# Fitting a helical minibinder to a bacterial nucleotidyltransferase

The chemical problem at this site is a mixed surface. Aromatic rings and greasy side chains lie among acids and bases, and a binder has to cover the first group without stranding the charges of the second. Our target is a bacterial nucleotidyltransferase domain-containing protein, and we approach it with a three-helix minibinder of 71 residues.

Target sequence: MNIQEITDKLFPVLHGLKEMQIAYLFGSHATGEARKTSDIDIAIVAPELTLDGYMKLWAKVTKAVGTEKIDLVTMGDKPASFRYEVVKEGNVIYCKDDALLNDFEMKTWQEYMDFKHIRAIYRRNFYEGLRHGI

Starting binder: AAADDDDDDEDERYLRAYFTSPAFQRNRKIKKSLMDKLDNVADSGDDGDGDELYMRLYQQLMQLWQRLQSA

Here is the predicted structure of the unmutated complex.
């Protein structure tokens, strides 16, 4: 099943959930390396979603795509490194609003860069001028 | 009968068309490219040209983000 087929099957389910802000397809289906046995990896941004709402969503997703080989993860409780990998490698299969998508992706990138290098290396470069006179 | 069950059919068509719009695809591609370039420069960067390149790319990304928020 390709990205477009997955998107077409899931869009009504995702759009029908008022809490849904953004959904990504990531992993092997996003990279085009999927096999029939591969899980469908879906990441969602739905901060108001309850556990009950998540379980109902999972059931609707599996029914819509016709398999229980689904990995449905929430983005809000994941580290910035995981979230950034999804932003970088994943395909958007639903967004409620472009401003929400852009804000989420920029904040994810900012948090990832802060974690990785920004505070230690580039703060020192900016303030102390690691290249000052050298 | 299935085509007019509720109001969500019109909203679904609008949002689906949005995903396929040339502006959405172009802007997302540029944003991801800038993010990736900045990550790569940060990983390798320690020369003076790397710092200047980083700041140029960073400014481009911030300008794009501001424009996307206002759209």
């Amino acid at each position: 099943m390709n990205i477009q087929e997955i998107t077409d099957k899931l869009f009504p389910v995702l759009h029908g959930l008022k809490e849904m802000q953004i959904a990504y397809l990531f992993g092997s289906h996003a990279t085009g390396e999927a096999r029939k046995t591969s899980d469908i990896d879906i990441a969602i941004v739905a901060p108001e979603l309850t556990l009950d709402g998540y379980m109902k969503l999972w059931a609707k997703v599996t029914k819509a795509v016709g398999t229980e080989k689904i990995d449905l993860v929430t983005m809000g409780d994941k580290p910035a490194s995981f979230r950034y990998e999804v932003v970088k490698e994943g395909n958007v299969i639903y967004c409620k609003d472009d401003a929400l998508l852009n804000d989420f992706e920029m904040k994810t990138w900012q948090e990832y860069m802060d974690f990785k290098h920004i505070r230690a290396i580039y703060r020192r470069n900016f303030y102390e001028g690691l290249r000052h006179g050298i | 009968a299935a085509a007019d069950d509720d109001d969500d059919d019109e909203d679904e068509r609008y949002l689906r068309a949005y995903f396929t719009s040339p502006a959405f695809q172009r802007n997302r591609k540029i944003k991801k490219s800038l993010m990736d370039k900045l990550d790569n420069v940060a990983d390798s960067g320690d020369d003076g040209d790397g710092d200047e390149l980083y700041m140029r790319l960073y400014q481009q990304l911030m300008q794009l983000w501001q424009r996307l928020q206002s759209a």

Every structure and binding effect here is computed, so however plausible it looks, it remains an unmeasured prediction.

At the outset, binder helix 1 lies against target F11 and the strand around V92. Helix 2 runs past target Y84, E105 and W109, while helix 3 meets M106 and W109. In each round, a script mutates the binder, and we compare the result with the current lead, the best design so far.

## 1. L15→A, Y18→D, F19→E and K32→N

These four mutations leave the score about level. Originally, binder L15 touches target F11, Y18 hydrogen-bonds to target D98, F19 covers target V92, Y94 and C95, and K32 rests on target K88. The variant cannot be placed with confidence, so the tie is weak evidence that those contacts are dispensable. We keep the starting design.

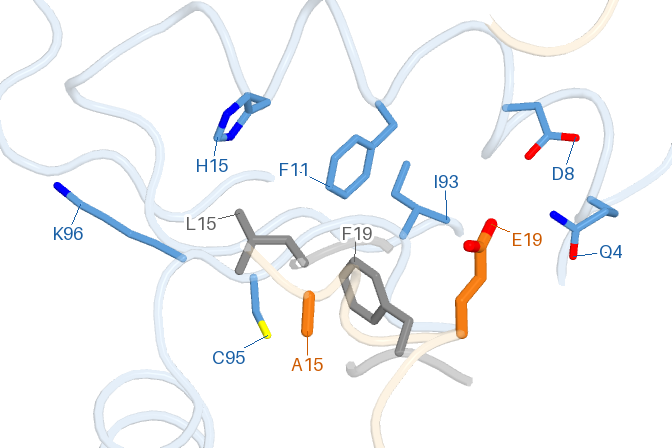
F19→E and L15→A laid onto the earlier pose near target F11, I93 and C95, with old side chains gray, new ones orange and target residues blue. Dashes in these pictures mark polar contacts in a single prediction; only those that persist from model to model count as bonds in the text.

## 2. D51→F

The predicted effect of D51→F is neutral. Neither the acid nor the ring makes a lasting target contact from this spot on helix 3, which probably explains the indifference. The current lead stays.

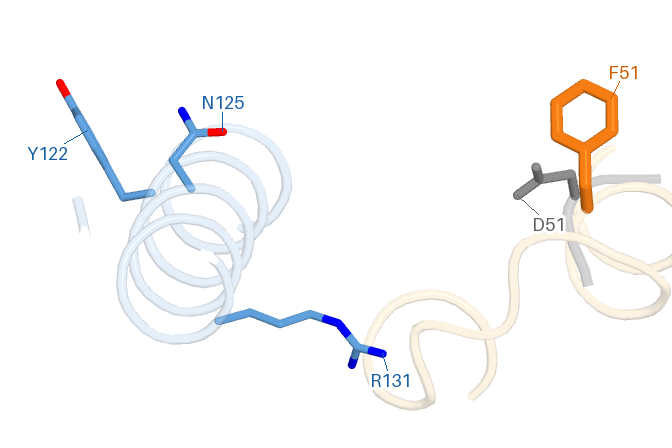
D51→F with target Y122, N125 and R131.

## 3. M62→N

M62→N brings a predicted loss. The methionine on helix 3 lies against target M106, and with asparagine there is no reliable pose. A short, polar amide is presumably a poor substitute for a flexible, greasy chain here.

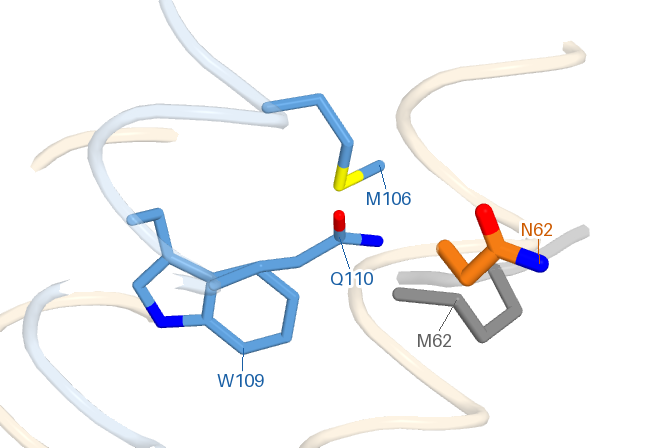
M62→N with target M106, W109 and Q110.

## 4. L38→H

With L38→H, the design is inferior by the score. The leucine on helix 2 sits against target W109, whereas the histidine variant has no dependable placement. We can infer that the tryptophan prefers an aliphatic neighbor to a polar ring.

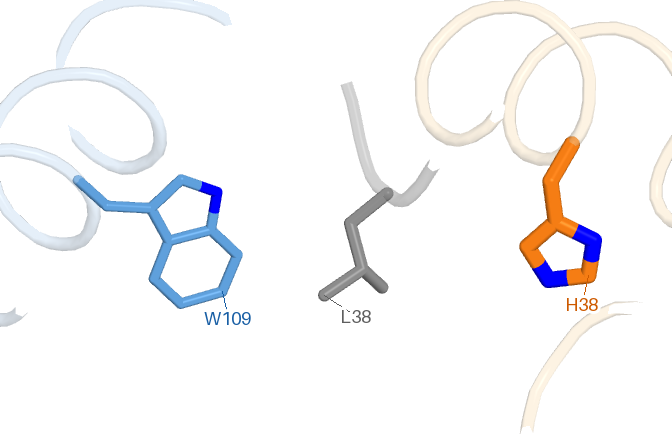
L38→H laid onto the earlier pose beside target W109.

## 5. L15→R

L15→R yields neither a predicted gain nor a loss. Arginine gives up the leucine's contact with target F11, and the binder shifts. Binder E12 and R16 also leave F11, and Y18 loses its hydrogen bond. In exchange, binder F24, K31 and W65 reach target D98, M106 and Q110, respectively. The trade seems to cancel out, and we keep the starting design.

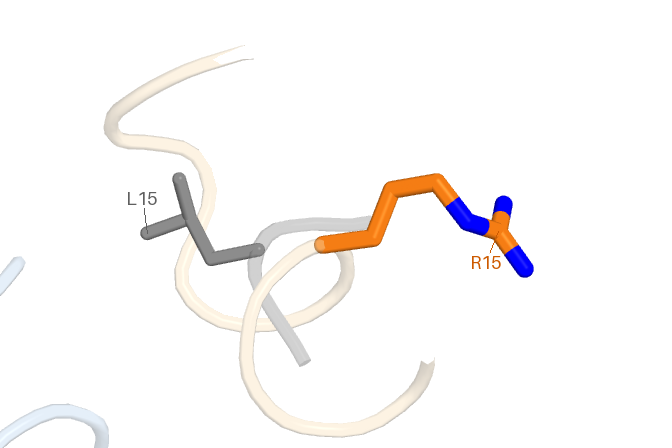
L15→R with the old binder laid onto the new pose and no target residue near enough to draw.

## 6. E12→M, S44→L, D51→F and W65→F

Together, these mutations are superior by the score, and all four enter the current lead. Where E12 touched only target F11, methionine also reaches P12 and H15. Where W65 touched target M106, phenylalanine spans E105, M106 and W109. Positions 44 and 51 remain out of steady contact.

Elsewhere, binder K32 and D36 form salt bridges with target E89 and K88, while binder M35 and L61 leave target M106. Broader nonpolar packing is a plausible explanation, but this round cannot apportion the credit.

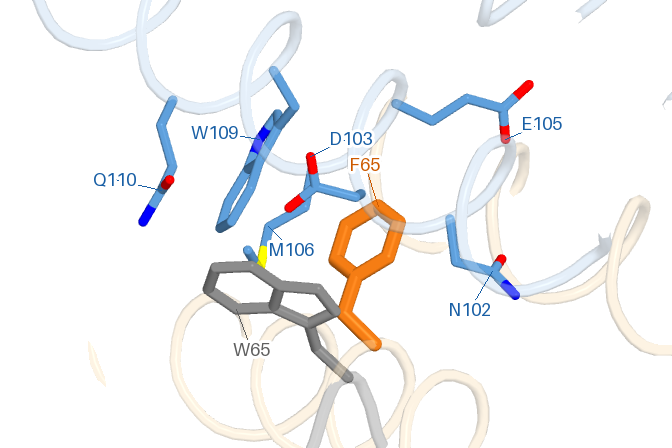
W65→F with target E105, M106 and W109.

## 7. F19→W, F24→N, D46→L and L61→F

This combination produces a large predicted loss. In the current lead, F19 nestles between target F11 and the strand, F24 covers target V92 and L101, D46 pairs with target R124, and L61 touches target W109. The variant has no trustworthy pose. Crowding, lost hydrophobic cover and a missing salt bridge are all possible causes.

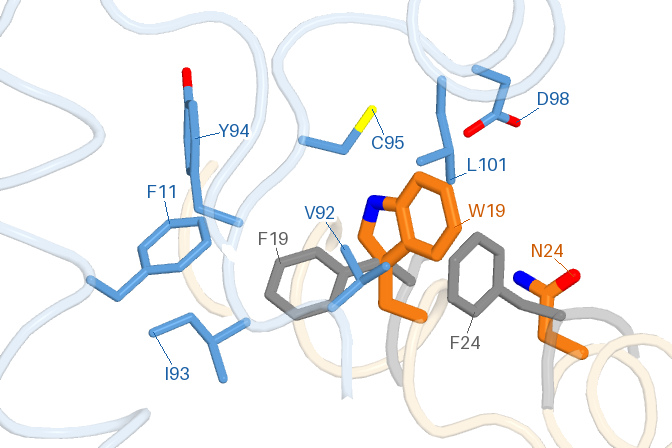
F19→W and F24→N with target F11, V92, Y94 and L101.

## 8. R16→V, K31→R, Y54→L and F65→I

The predicted effect is strongly negative. Before mutation, R16 pairs with target D8, K31 engages target N102 and E105, Y54 grazes target M113, and F65 lies across target M106 and W109. Afterward, no placement is convincing. Valine cannot keep the salt bridge and isoleucine offers no flat ring, though we cannot single out either.

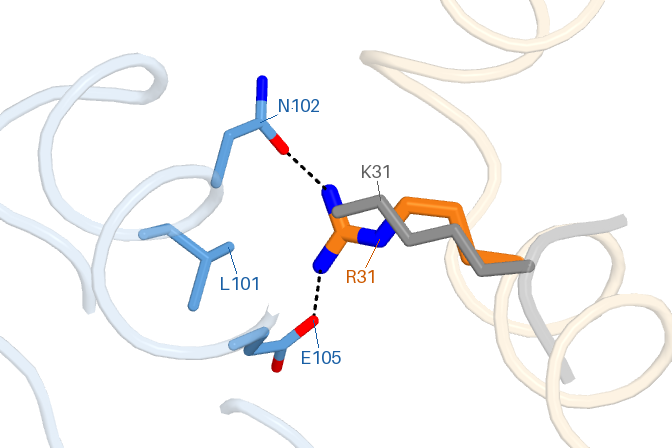
K31→R with target L101, N102 and E105.

## 9. Y58→A

Y58→A gives a predicted gain and joins the current lead. Alanine still touches target W109, as tyrosine did. Binder Y54 now settles on target M113, and the backbone of F65 hydrogen-bonds to target N102, although binder K31 loses its own bond to N102. Removing the bulky ring may let helix 3 seat itself better.

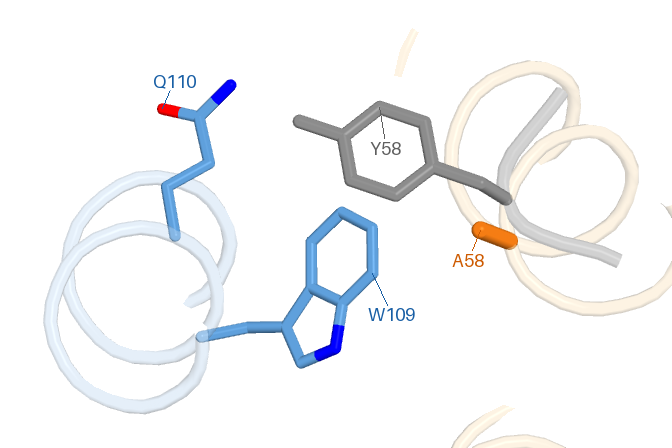
Y58→A with target W109 and Q110.

## 10. F65→W

For the reversal F65→W, the predicted effect is negative. Tryptophan still covers target E105, M106 and W109, but it lies against N102 without the backbone hydrogen bond. Binder K31 regains its bond to N102, while M62 leaves target Q110. This isolated comparison favors keeping phenylalanine, perhaps because the larger ring props the helix away.

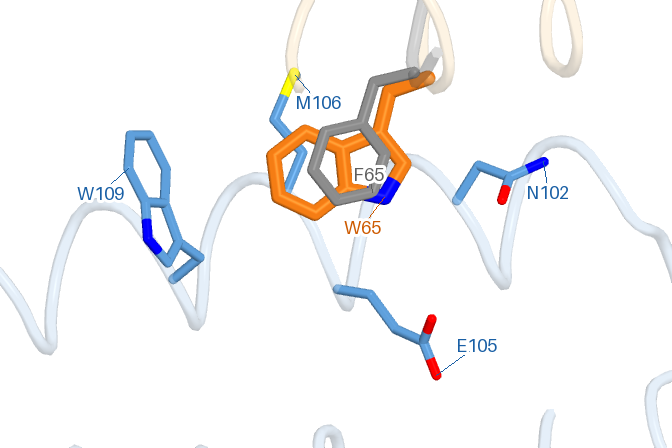
F65→W with target N102, E105, M106 and W109.

## 11. D11→E, F19→V, R28→T and D36→Y

This variant is far inferior by the score. In the current lead, binder D11 skims target H15, and F19 contacts target F11, Y94 and C95. R28 links the backbone of target V87 with the acid E105, while D36 pairs with target K88. The variant's position is uncertain. Threonine and tyrosine cannot make those salt bridges, a likely cost that we cannot separate from the other changes.

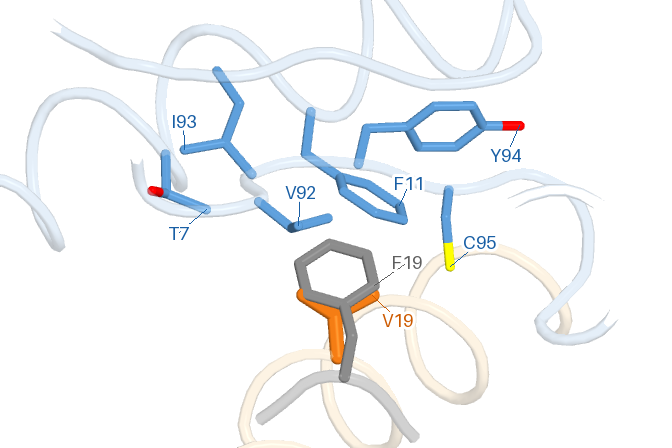
F19→V with target F11, V92, Y94 and C95.

## 12. F19→I

F19→I has a positive predicted effect, and we carry it forward. Isoleucine keeps target F11 but trades Y94 and C95 for V92 and I93. Binder R28 also gains a hydrogen bond to the backbone of target G90. A branched aliphatic chain seems to fit this patch better than the ring. Valine appeared only alongside other mutations, so we do not know how it would fare alone.

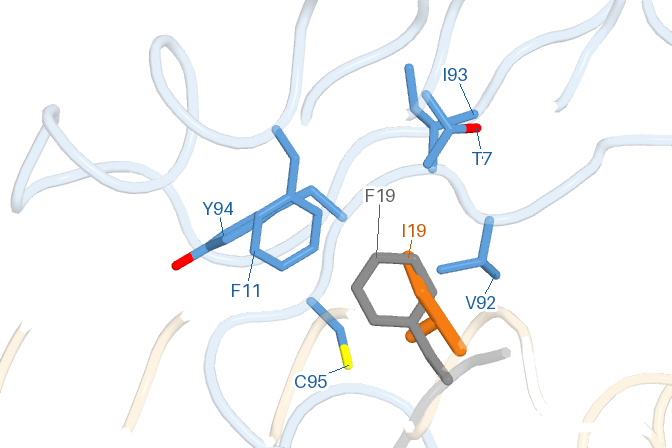
F19→I with target F11, V92 and I93.

## 13. M35→A, Y54→F, L61→E and F65→M

Here we see a steep predicted loss. In the current lead, M35 stretches over target Y84, V87, K88 and W109, Y54 touches target H117, and L61 and F65 both meet W109. No reliable pose emerges for the variant. Stripping cover from that tryptophan while putting an acid beside it may be responsible.

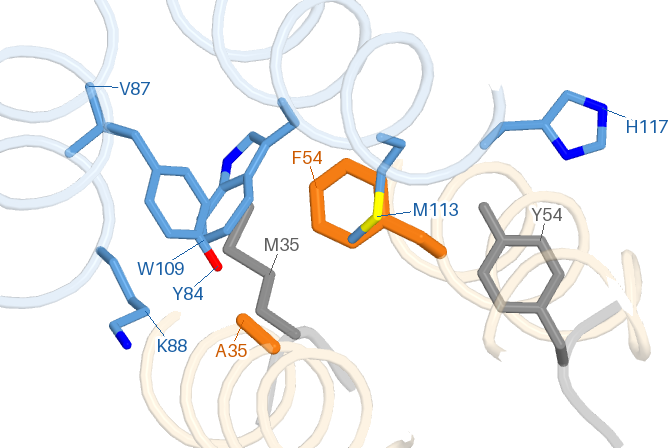
M35→A and Y54→F with target Y84, K88, W109, M113 and H117.

## 14. L15→R, R16→K, Y54→F and A71→Q

The set delivers a predicted gain and becomes the current lead. R15 keeps target F11 but lets go of K96. K16 preserves the salt bridge to target D8 and the contact with F11. Without its hydroxyl, the ring at 54 moves from target H117 to the greasier M113. Position 71 stays out of steady contact.

Binder D11 now hydrogen-bonds to target H15 and F51 reaches target I121, while R28 loses its bond to target G90. L15→R was neutral in the starting design, and Y54→F was part of a losing set, so no single mutation can claim this result.

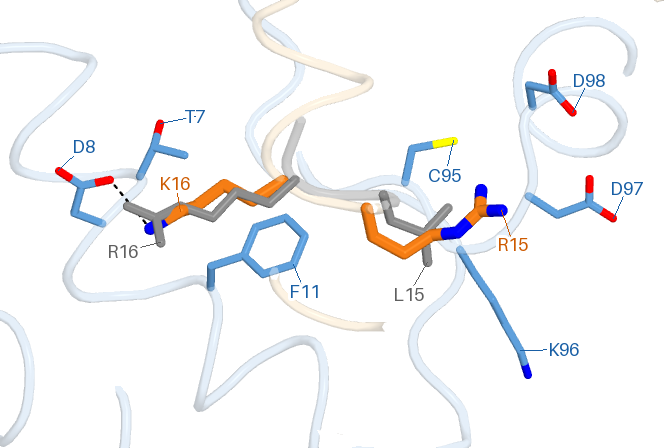
L15→R and R16→K with target D8, F11 and K96.

## 15. V41→S

With V41→S, the score is essentially unchanged. Neither side chain holds a target contact from this position on helix 2. Binder F51 slips off target I121 and M62 off target M106, at little apparent cost. We retain valine.

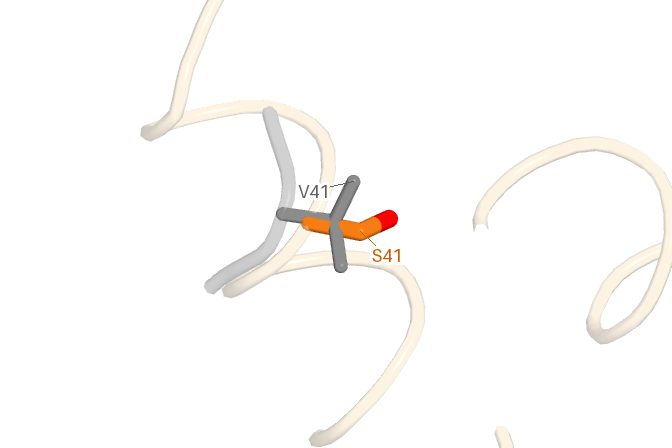
V41→S with no target residue near enough to draw.

## 16. L38→H

On this background, L38→H is again a predicted loss. This time we have a pose: histidine keeps target W109 and adds M113. Binder K16 packs against target D8, while M62 leaves target M106. The contacts alone do not explain the loss, but the cost of burying a polar ring would fit both histidine rounds.

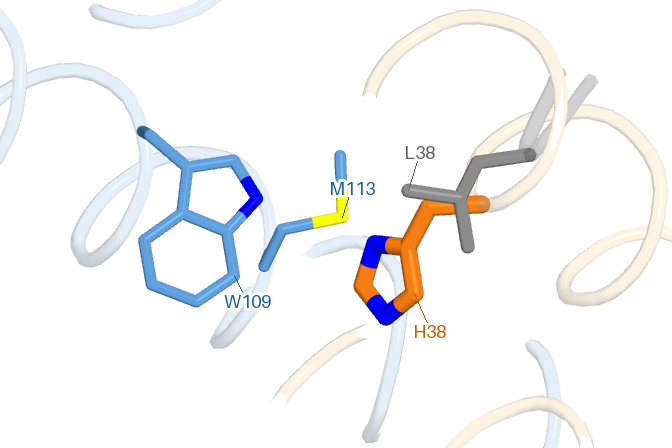
L38→H with target W109 and M113.

## 17. K16→E, K31→M, F54→A and L61→Y

These mutations have a sharply negative predicted effect. E16 still touches target F11, but faces D8 with a like charge. M31 only brushes target V87 and E105, with no salt bridge. A54 loses target M113, and Y61 loses target W109.

Binder D11, R28 and K32 also lose polar links to the target. New contacts from binder F51 to target H117 and Q66 to target M106 apparently cannot compensate. Charge mismatch and lost packing probably both contribute.

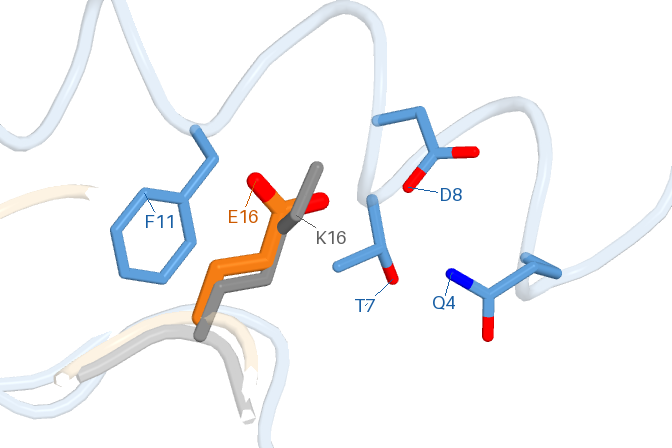
K16→E with target T7, D8 and F11.

## What this target wants

The best design comes from round 14. It is far superior to the start by the score, with a confidently predicted interface.

Best binder: AAADDDDDDEDMRYRKAYITSPAFQRNRKIKKSLMDKLDNVADLGDDGDGFELFMRLAQQLMQLFQRLQSQ

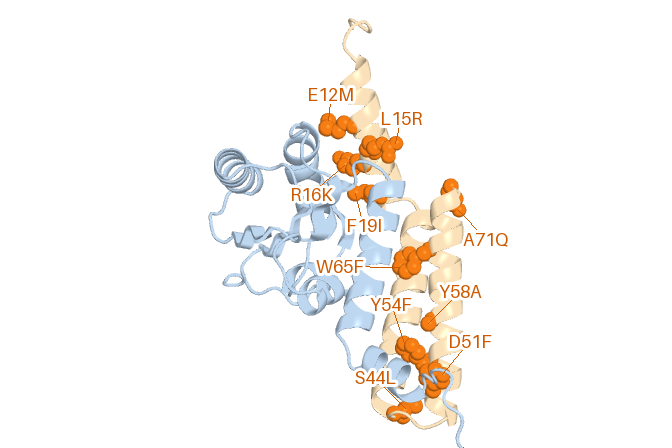
The whole final complex, with the target pale blue, the binder pale orange and side chains that differ from the start shown as orange spheres.

The predictions favor two hydrophobic patches. Around target F11 and V92, the binder presents M12, I19 and F24, with isoleucine preferred over phenylalanine at 19. Around target M106 and W109, single mutations support leucine at 38, methionine at 62, a small alanine at 58 and phenylalanine over tryptophan at 65. Binder M35, F54 and L61 extend this nonpolar face, although they are tested only in combinations.

Around those patches, the favored design matches charges. Basic residues at binder positions 16 and 32 meet target D8 and E89, those at 28 and 31 meet E105, and acids at 36 and 39 meet K88. Binder D11 and Y18 add hydrogen bonds to target H15 and D98.

The predictions argue against histidine at 38, asparagine at 62 and larger rings at 58 and 65. More tentatively, they discourage an acid facing target D8 and the removal of several salt bridges or packing residues at once. What they favor is a snug nonpolar fit, bordered by complementary charges.